A tyrosine lay at the centre of this site, on a target strand with lysines nearby. The target was a surface antigen domain-containing protein from Burkholderiales, and the binder was a nanobody.

Target sequence: MKRFLTIMVLLGGVATSVQAQSNLRFLQNTPISKFKGADTELLTKALNQALDTGEDGTPVTWKNNDTGSSGSITPSKDPEGRSNCRKALVKNRHQKLYNATEAVFCKANDKWKLVSN

Starting nanobody: QVQLVESGGGLVQAGGSLRLACIASGRTSEVQAFAWFRQAPGKEREFVAAIIWDDDSTYYGESVKGRFTISRDNAKNTVYLQMNRLKPEDTAVYFCAATQSANFYYDDPNSYQFWGQGTQVTVSS

In silico complex, binder last:
Amino acid sequence: MKRFLTIMVLLGGVATSVQAQSNLRFLQNTPISKFKGADTELLTKALNQALDTGEDGTPVTWKNNDTGSSGSITPSKDPEGRSNCRKALVKNRHQKLYNATEAVFCKANDKWKLVSN
Amino acid sequence: QVQLVESGGGLVQAGGSLRLACIASGRTSEVQAFAWFRQAPGKEREFVAAIIWDDDSTYYGESVKGRFTISRDNAKNTVYLQMNRLKPEDTAVYFCAATQSANFYYDDPNSYQFWGQGTQVTVSS
């Protein structure tokens, strides 16, 4: 876990989802591992929208018909009750492959950073 | 620990319709997808249709697209397969399947851990 978070922390809010995803070994053989740059941009936009302004329990969705990729992010309360953190249920599809993962994000310097999953 | 029971199979003439039902019980809240597969004698198990549990996305095998519809009733923990314009080539044992895996291919039998016993569908010409 720390090795995945270290890459995101070292890149400090300038990190793109592409760099963070390439070092998240627990996502191997998942839809995210097959996303192209446009997919990753859509995912990142939806994730930020869900965490910034999304209602608890309401999914924010995205879709790229060119690649057969899509997903949703459903925010909810941080299980530890931290006021700067939210949990996200992240569902992704690439063609016939589906994955669902819960992760916790905390906001630092106006950027959401993965804390645990 | 999901139990699946299919019903609704039978004999039907070509061009007819059948509706299969799959009643799920046990730890159904952890199910990520349900699917129908079929197996004709001497053939490999073939993907028919899948439904992703929480967003109702549906997917179909090419041989049934436009003729079959997968749907669900969450209040009854039941998944349906409506089969219209049936052909003799649709004759098979139809299996309901479910997966609790966080990561799966919806059309791959190996992605599914729980299976019903199957129901026979026979389409006469």

All structures and binding effects here were predicted by a model, and experiments might show something different. Residues are numbered sequentially along each chain, not by an antibody scheme.

At the start, the binder's CDR3 loop ran alongside the strand, pairing backbone to backbone with target Lys96, Ala100 and the central tyrosine, Tyr98. From CDR2, Ile52 and Tyr59 rested against Tyr98, while Asp54 reached target Lys91. Each mutant was made from, and compared with, the best design so far, called the working design.

## Mutant 1: Y106A

Binder Tyr106 in CDR3 shared a backbone hydrogen bond with target Lys96 and lay against Lys96 and Tyr98. As I read the prediction, Y106A was a large loss for binding. The model could not place the mutant reliably. Alanine can make the same backbone bond, so the missing ring was the likely cause in this setting.

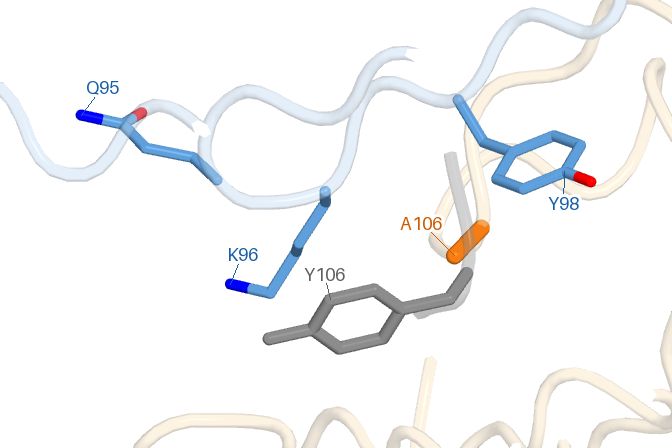
Y106A beside target Gln95, Lys96 and Tyr98, with the old side chain gray, the new one orange and target residues blue. Here and below, any dashes link polar atoms that lie close in one sampled model; the discussion ignores those that don't recur across predictions.

## Mutant 2: N103G/Y105R/Y106S

Along with Tyr106, this mutant replaced binder Tyr105, which leaned on target Lys96 and Leu97, and binder Asn103, which touched Thr30 and hydrogen-bonded to Asn99 and the Asn29 backbone. For this binder, the combination was predicted to hinder binding. No dependable pose emerged. Lost CDR3 packing was a plausible reason, though no single mutation could be blamed.

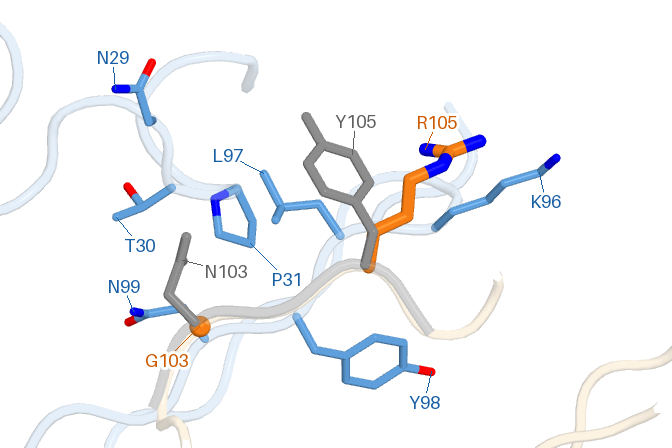
N103G and Y105R, laid onto the earlier design's pose, near target Asn29, Thr30, Lys96, Leu97 and Asn99.

## Mutant 3: A102S

Binder Ala102 used its backbone to hydrogen-bond with target Asn99 and Ala100. Within CDR3, A102S had an essentially neutral influence on modelled binding and was not kept. Serine retained only the Ala100 bond, and binder Tyr59 and Tyr106 lost contact with target Tyr98. The contacts did not explain why this cost so little.

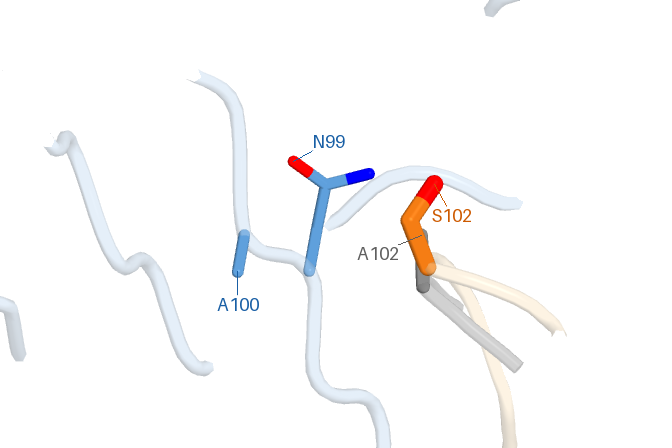
A102S beside target Asn99 and Ala100.

## Mutant 4: D54F/Y59W/Y105R

Binder Asp54 formed a salt bridge with target Lys91, Tyr59 hydrogen-bonded to target Tyr98, and Tyr105 covered target Lys96 and Leu97. Little effect on affinity was expected from D54F/Y59W/Y105R, and the working design stood.

Phe54 lay against Lys91 and Tyr98, Trp59 met target Arg93 while still bonding to Tyr98, and Arg105 kept the old packing partners. Binder Asn103 lost its bond to target Asn29. New packing may have offset the lost polar contacts.

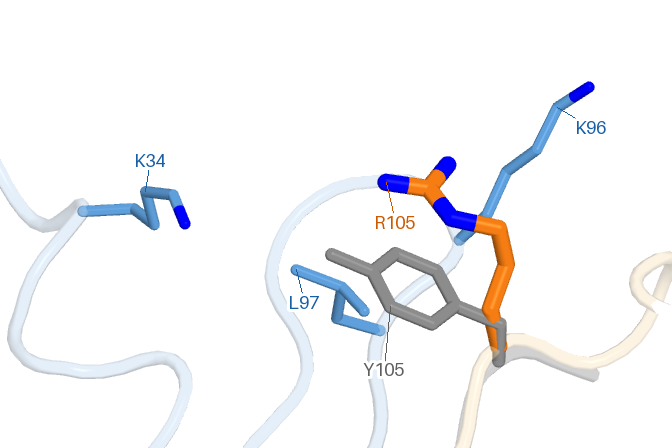
Y105R beside target Lys34, Lys96 and Leu97.

## Mutant 5: D54E

This mutation lengthened binder Asp54, the CDR2 partner of target Lys91, by one methylene while keeping its charge. Predicted affinity was greatly diminished versus the working design, and no trustworthy pose remained. The carboxylate may have been displaced into an unsuitable spot. Size alone seemed an unlikely cause, since the previous mutant had accommodated phenylalanine.

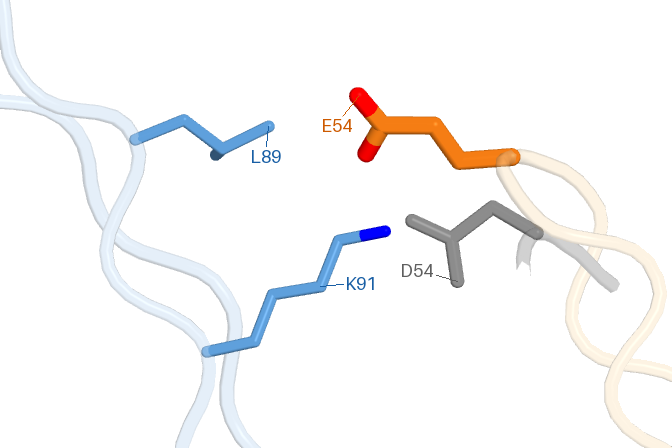
D54E beside target Leu89 and Lys91.

## Mutant 6: D54Q/Y59T/Y105F

Binder Asp54, Tyr59 and Tyr105 had engaged target Lys91, Tyr98 and the Lys96–Leu97 pair, respectively. The way I saw it, these mutations together were a predicted loss for binding.

Gln54 touched Lys91 and Tyr98 and bonded to the target's Asn92 backbone. Phe105 packed as tyrosine had, but Thr59 made no lasting contact, and binder Asp55 and Ser57 now bonded to Tyr98. Threonine may have been too short, although its effect was not isolated.

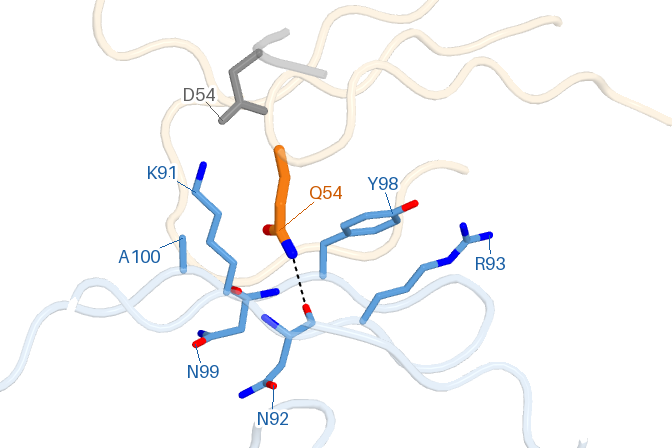
D54Q, with the old binder laid onto the new pose, near target Lys91, Asn92 and Tyr98.

## Mutant 7: F104S

Binder Phe104, midway along the paired stretch of CDR3, met target Tyr98 through both packing and a backbone hydrogen bond. For this binder, F104S severely hindered computed binding. The model found no convincing complex, probably because a small polar side chain could not replace the ring's broad surface.

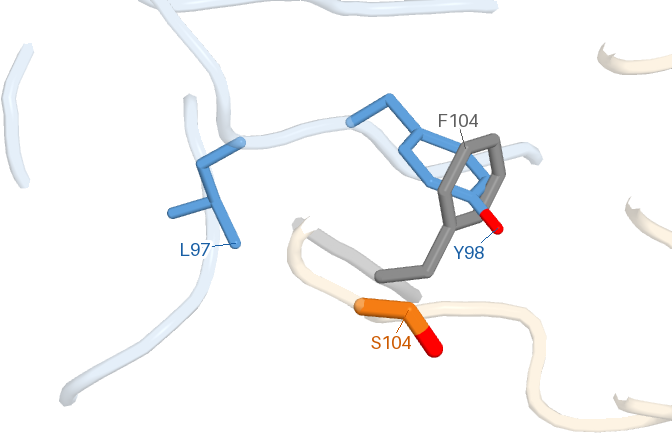
F104S beside target Leu97 and Tyr98.

## Mutant 8: N103S

Binder Asn103 bridged two parts of the target, the loop at Asn29 and Thr30 and the strand at Asn99. Within the binding loop, N103S disfavored binding in the model. Serine still hydrogen-bonded to Asn99 but no longer reached the target loop, suggesting that the longer amide was useful for spanning the gap.

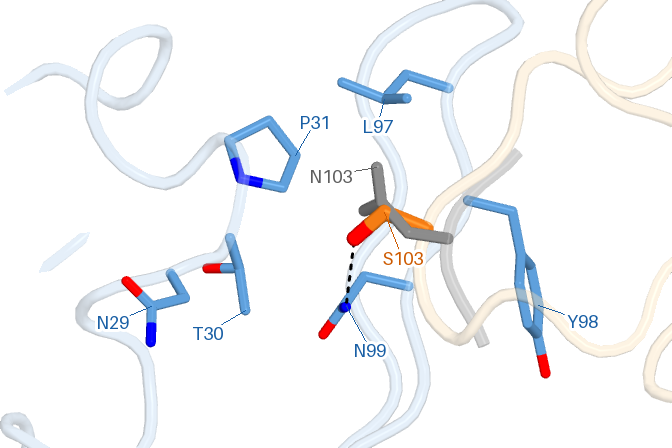
N103S beside target Asn29, Thr30 and Asn99.

## Mutant 9: F104A

Here a methyl group replaced the side chain of binder Phe104, which rested on target Tyr98. The expected effect on affinity was strongly detrimental, and the pose was again uncertain. With alanine and serine both faring badly, loss of the ring seemed a better explanation than added polarity.

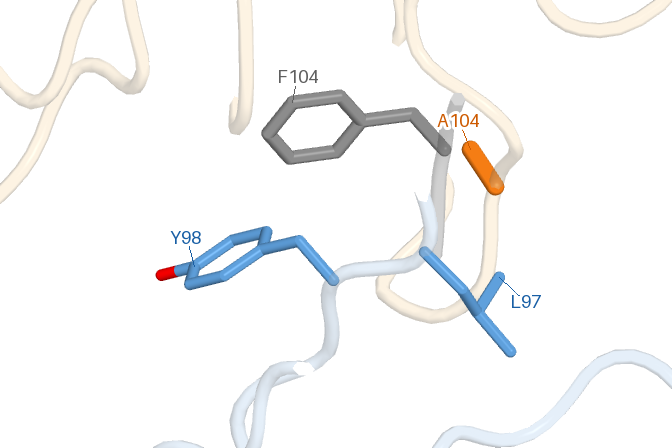
F104A beside target Leu97 and Tyr98.

## Mutant 10: Y105W

This mutation enlarged binder Tyr105, the ring lying over target Lys96 and Leu97. Modelled affinity was diminished versus the working design. Tryptophan kept those partners, but binder Tyr59 and Tyr106 came away from target Tyr98, with Tyr59 bonding to target Arg93 instead. The bulkier ring may have shifted the binder, though similar losses had cost little with A102S.

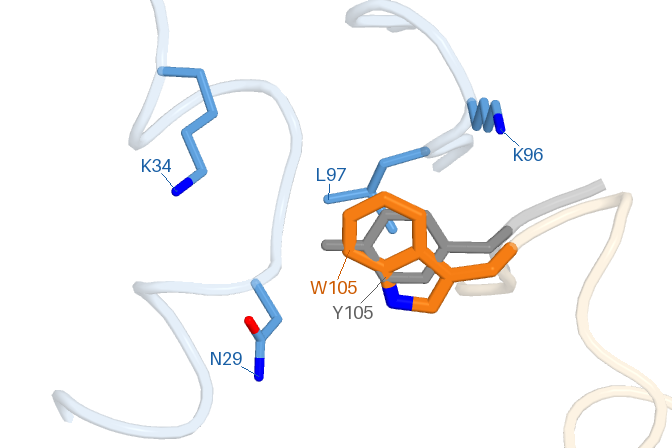
Y105W beside target Asn29, Lys34, Lys96 and Leu97.

## Mutant 11: A33G/A102N/N103G

Binder Ala33 in CDR1 had no persistent target contact, Ala102 bonded to target Asn99 and Ala100, and Asn103 linked the target's loop and strand. I read this combination as a loss for predicted binding.

Gly33 stayed out of contact, Asn102 bonded to Asn99 without the Ala100 pairing, and Gly103 only grazed the strand. Binder Trp53 settled against target Lys91, Tyr98 and Ala100, while Asp54 lost its salt bridge. A looser CDR3 may have outweighed the new packing.

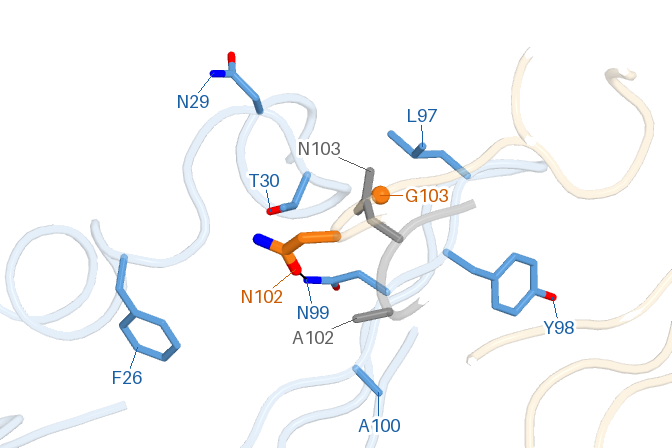
N103G and A102N near target Asn29, Thr30, Asn99 and Ala100.

## Mutant 12: N103T/F104V/Y105W

Binder Asn103, Phe104 and Tyr105 together covered the target strand from Lys96 to Asn99 and the neighbouring loop. For this binder, replacing them was predicted to hinder binding greatly. No reliable pose was found. The result agreed with earlier single mutations at these positions, but each one's share was unknown.

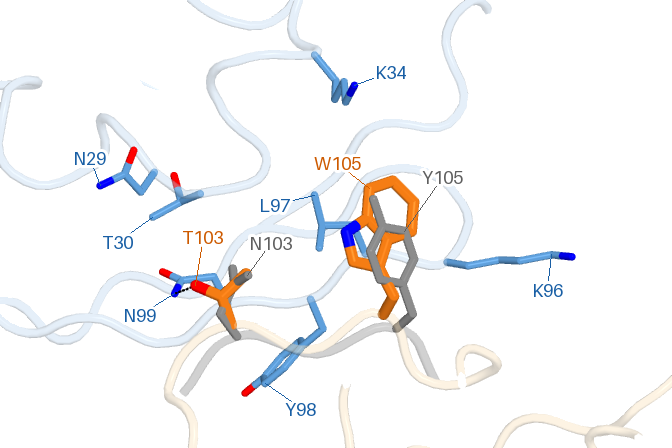
N103T and Y105W near target Asn29, Thr30, Lys96, Leu97 and Asn99.

## Mutant 13: F104Y

This mutation added a hydroxyl to binder Phe104, the ring against target Tyr98. Within CDR3, F104Y favored predicted binding, and the mutant became the working design. Tyrosine kept the backbone bond and packing, consistent with an aromatic ring suiting this position. No new contact accounted for the gain.

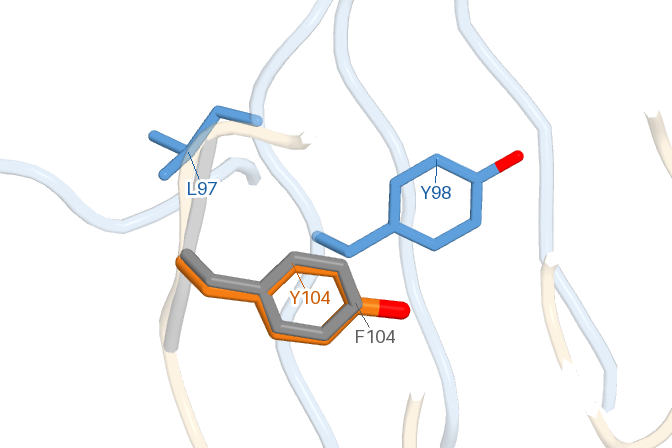
F104Y beside target Leu97 and Tyr98.

## Mutant 14: Y59Q/A102S/Y106A

In the Tyr104 design, binder Tyr59 bonded to target Tyr98, Ala102 paired with target Ala100, and Tyr106 lay against target Lys96 and Tyr98. The computed effect on affinity was beneficial, and all three mutations entered the working design.

Gln59 kept the Tyr98 bond, added one to the target's Gln95 backbone, and rested against Lys96 and Tyr98. Ser102 and Ala106 preserved the backbone pairing, Ala106 still touched Tyr98, and binder Trp53 gained contact with target Lys91 and Tyr98.

On the starting design, Y106A alone had been a large predicted loss and A102S neutral. Perhaps removing the ring at 106 gave glutamine room to reach the target backbone, which in turn compensated for the ring. No mutant tested that pair separately.

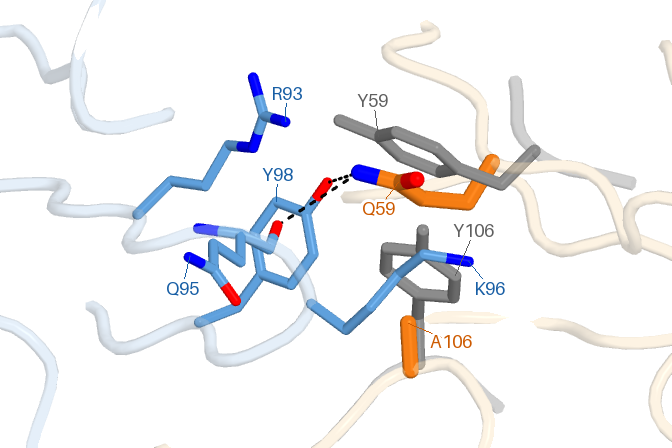
Y59Q and Y106A near target Arg93, Gln95, Lys96 and Tyr98.

## Mutant 15: Y105A

Binder Tyr105 still covered target Lys96 and Leu97. With Y105A, predicted affinity fell far below that of the working design. Alanine scarcely reached either residue, binder Trp53 left target Lys91 and Tyr98, and Gln59 lost its packing against Tyr98. The ring probably covered the nonpolar parts of the lysine and leucine and steadied the wider interface.

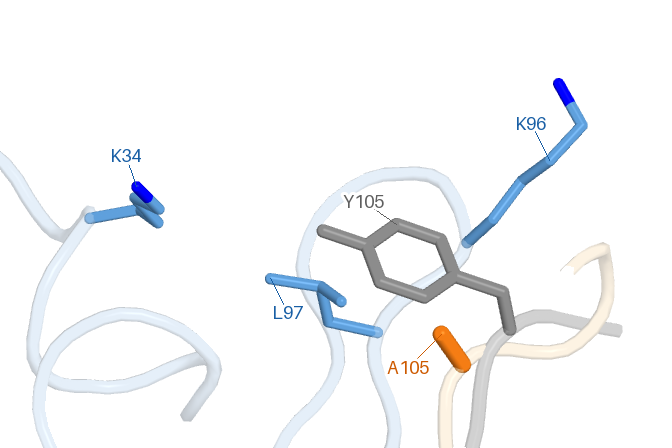
Y105A beside target Lys34, Lys96 and Leu97.

## Mutant 16: Y104F

This mutation returned binder Tyr104, paired with and packed against target Tyr98, to phenylalanine. As I saw it, Y104F was a gain for modelled binding, and it was kept. The contacts at 104 were unchanged, while binder Trp53 also reached target Asn99. That did not clearly explain the reversal, but the hydroxyl's value apparently depended on the surrounding mutations.

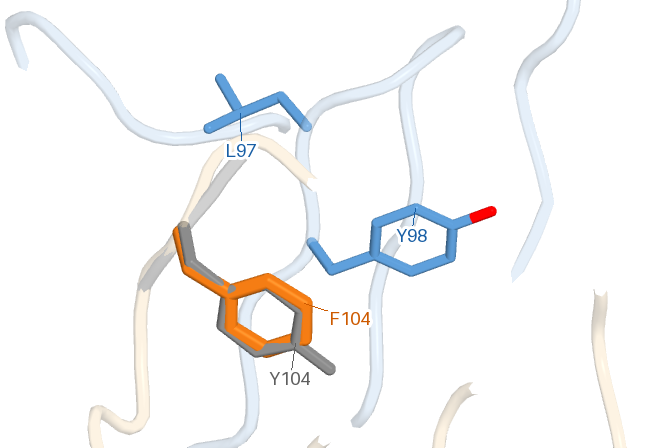
Y104F beside target Leu97 and Tyr98.

## The design and its target

Mutant 16 was the best overall. It carried Y59Q/A102S/Y106A relative to the start, was predicted to bind far better, and had a confidently modelled interface.

Final nanobody: QVQLVESGGGLVQAGGSLRLACIASGRTSEVQAFAWFRQAPGKEREFVAAIIWDDDSTQYGESVKGRFTISRDNAKNTVYLQMNRLKPEDTAVYFCAATQSSNFYADDPNSYQFWGQGTQVTVSS

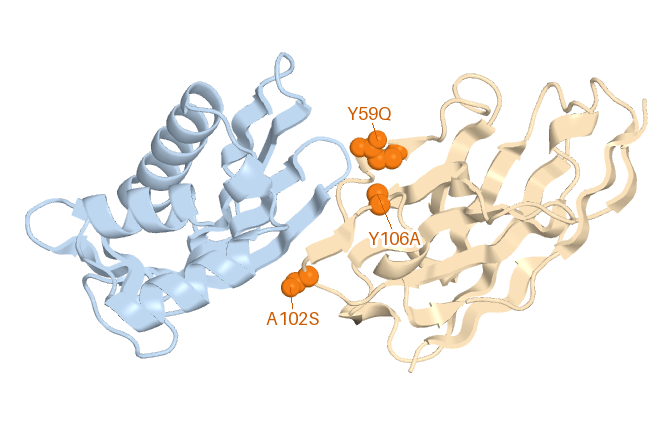
The whole final complex, with the target pale blue, the binder pale orange and the Y59Q/A102S/Y106A side chains as orange spheres.

The predictions favored a CDR3 whose backbone at 102, 104 and 106 paired with target Ala100, Tyr98 and Lys96. Along it, they preferred asparagine at 103 to bridge loop and strand, an aromatic ring at 104, and tyrosine at 105 over Lys96 and Leu97. Binder Asp107 supplied a salt bridge to Lys96, and Ile52 and Trp53 added nonpolar packing around Tyr98, though none of these three was varied. Glutamine at 59 and small residues at 102 and 106 were favored as a set, and with them phenylalanine was the better ring at 104.

The predictions argued against small side chains at 103, 104 or 105, tryptophan at 105, and removing the ring at 106 on its own. They also disfavored glutamate at 54 in the starting design, although the final interface no longer included the Asp54 salt bridge.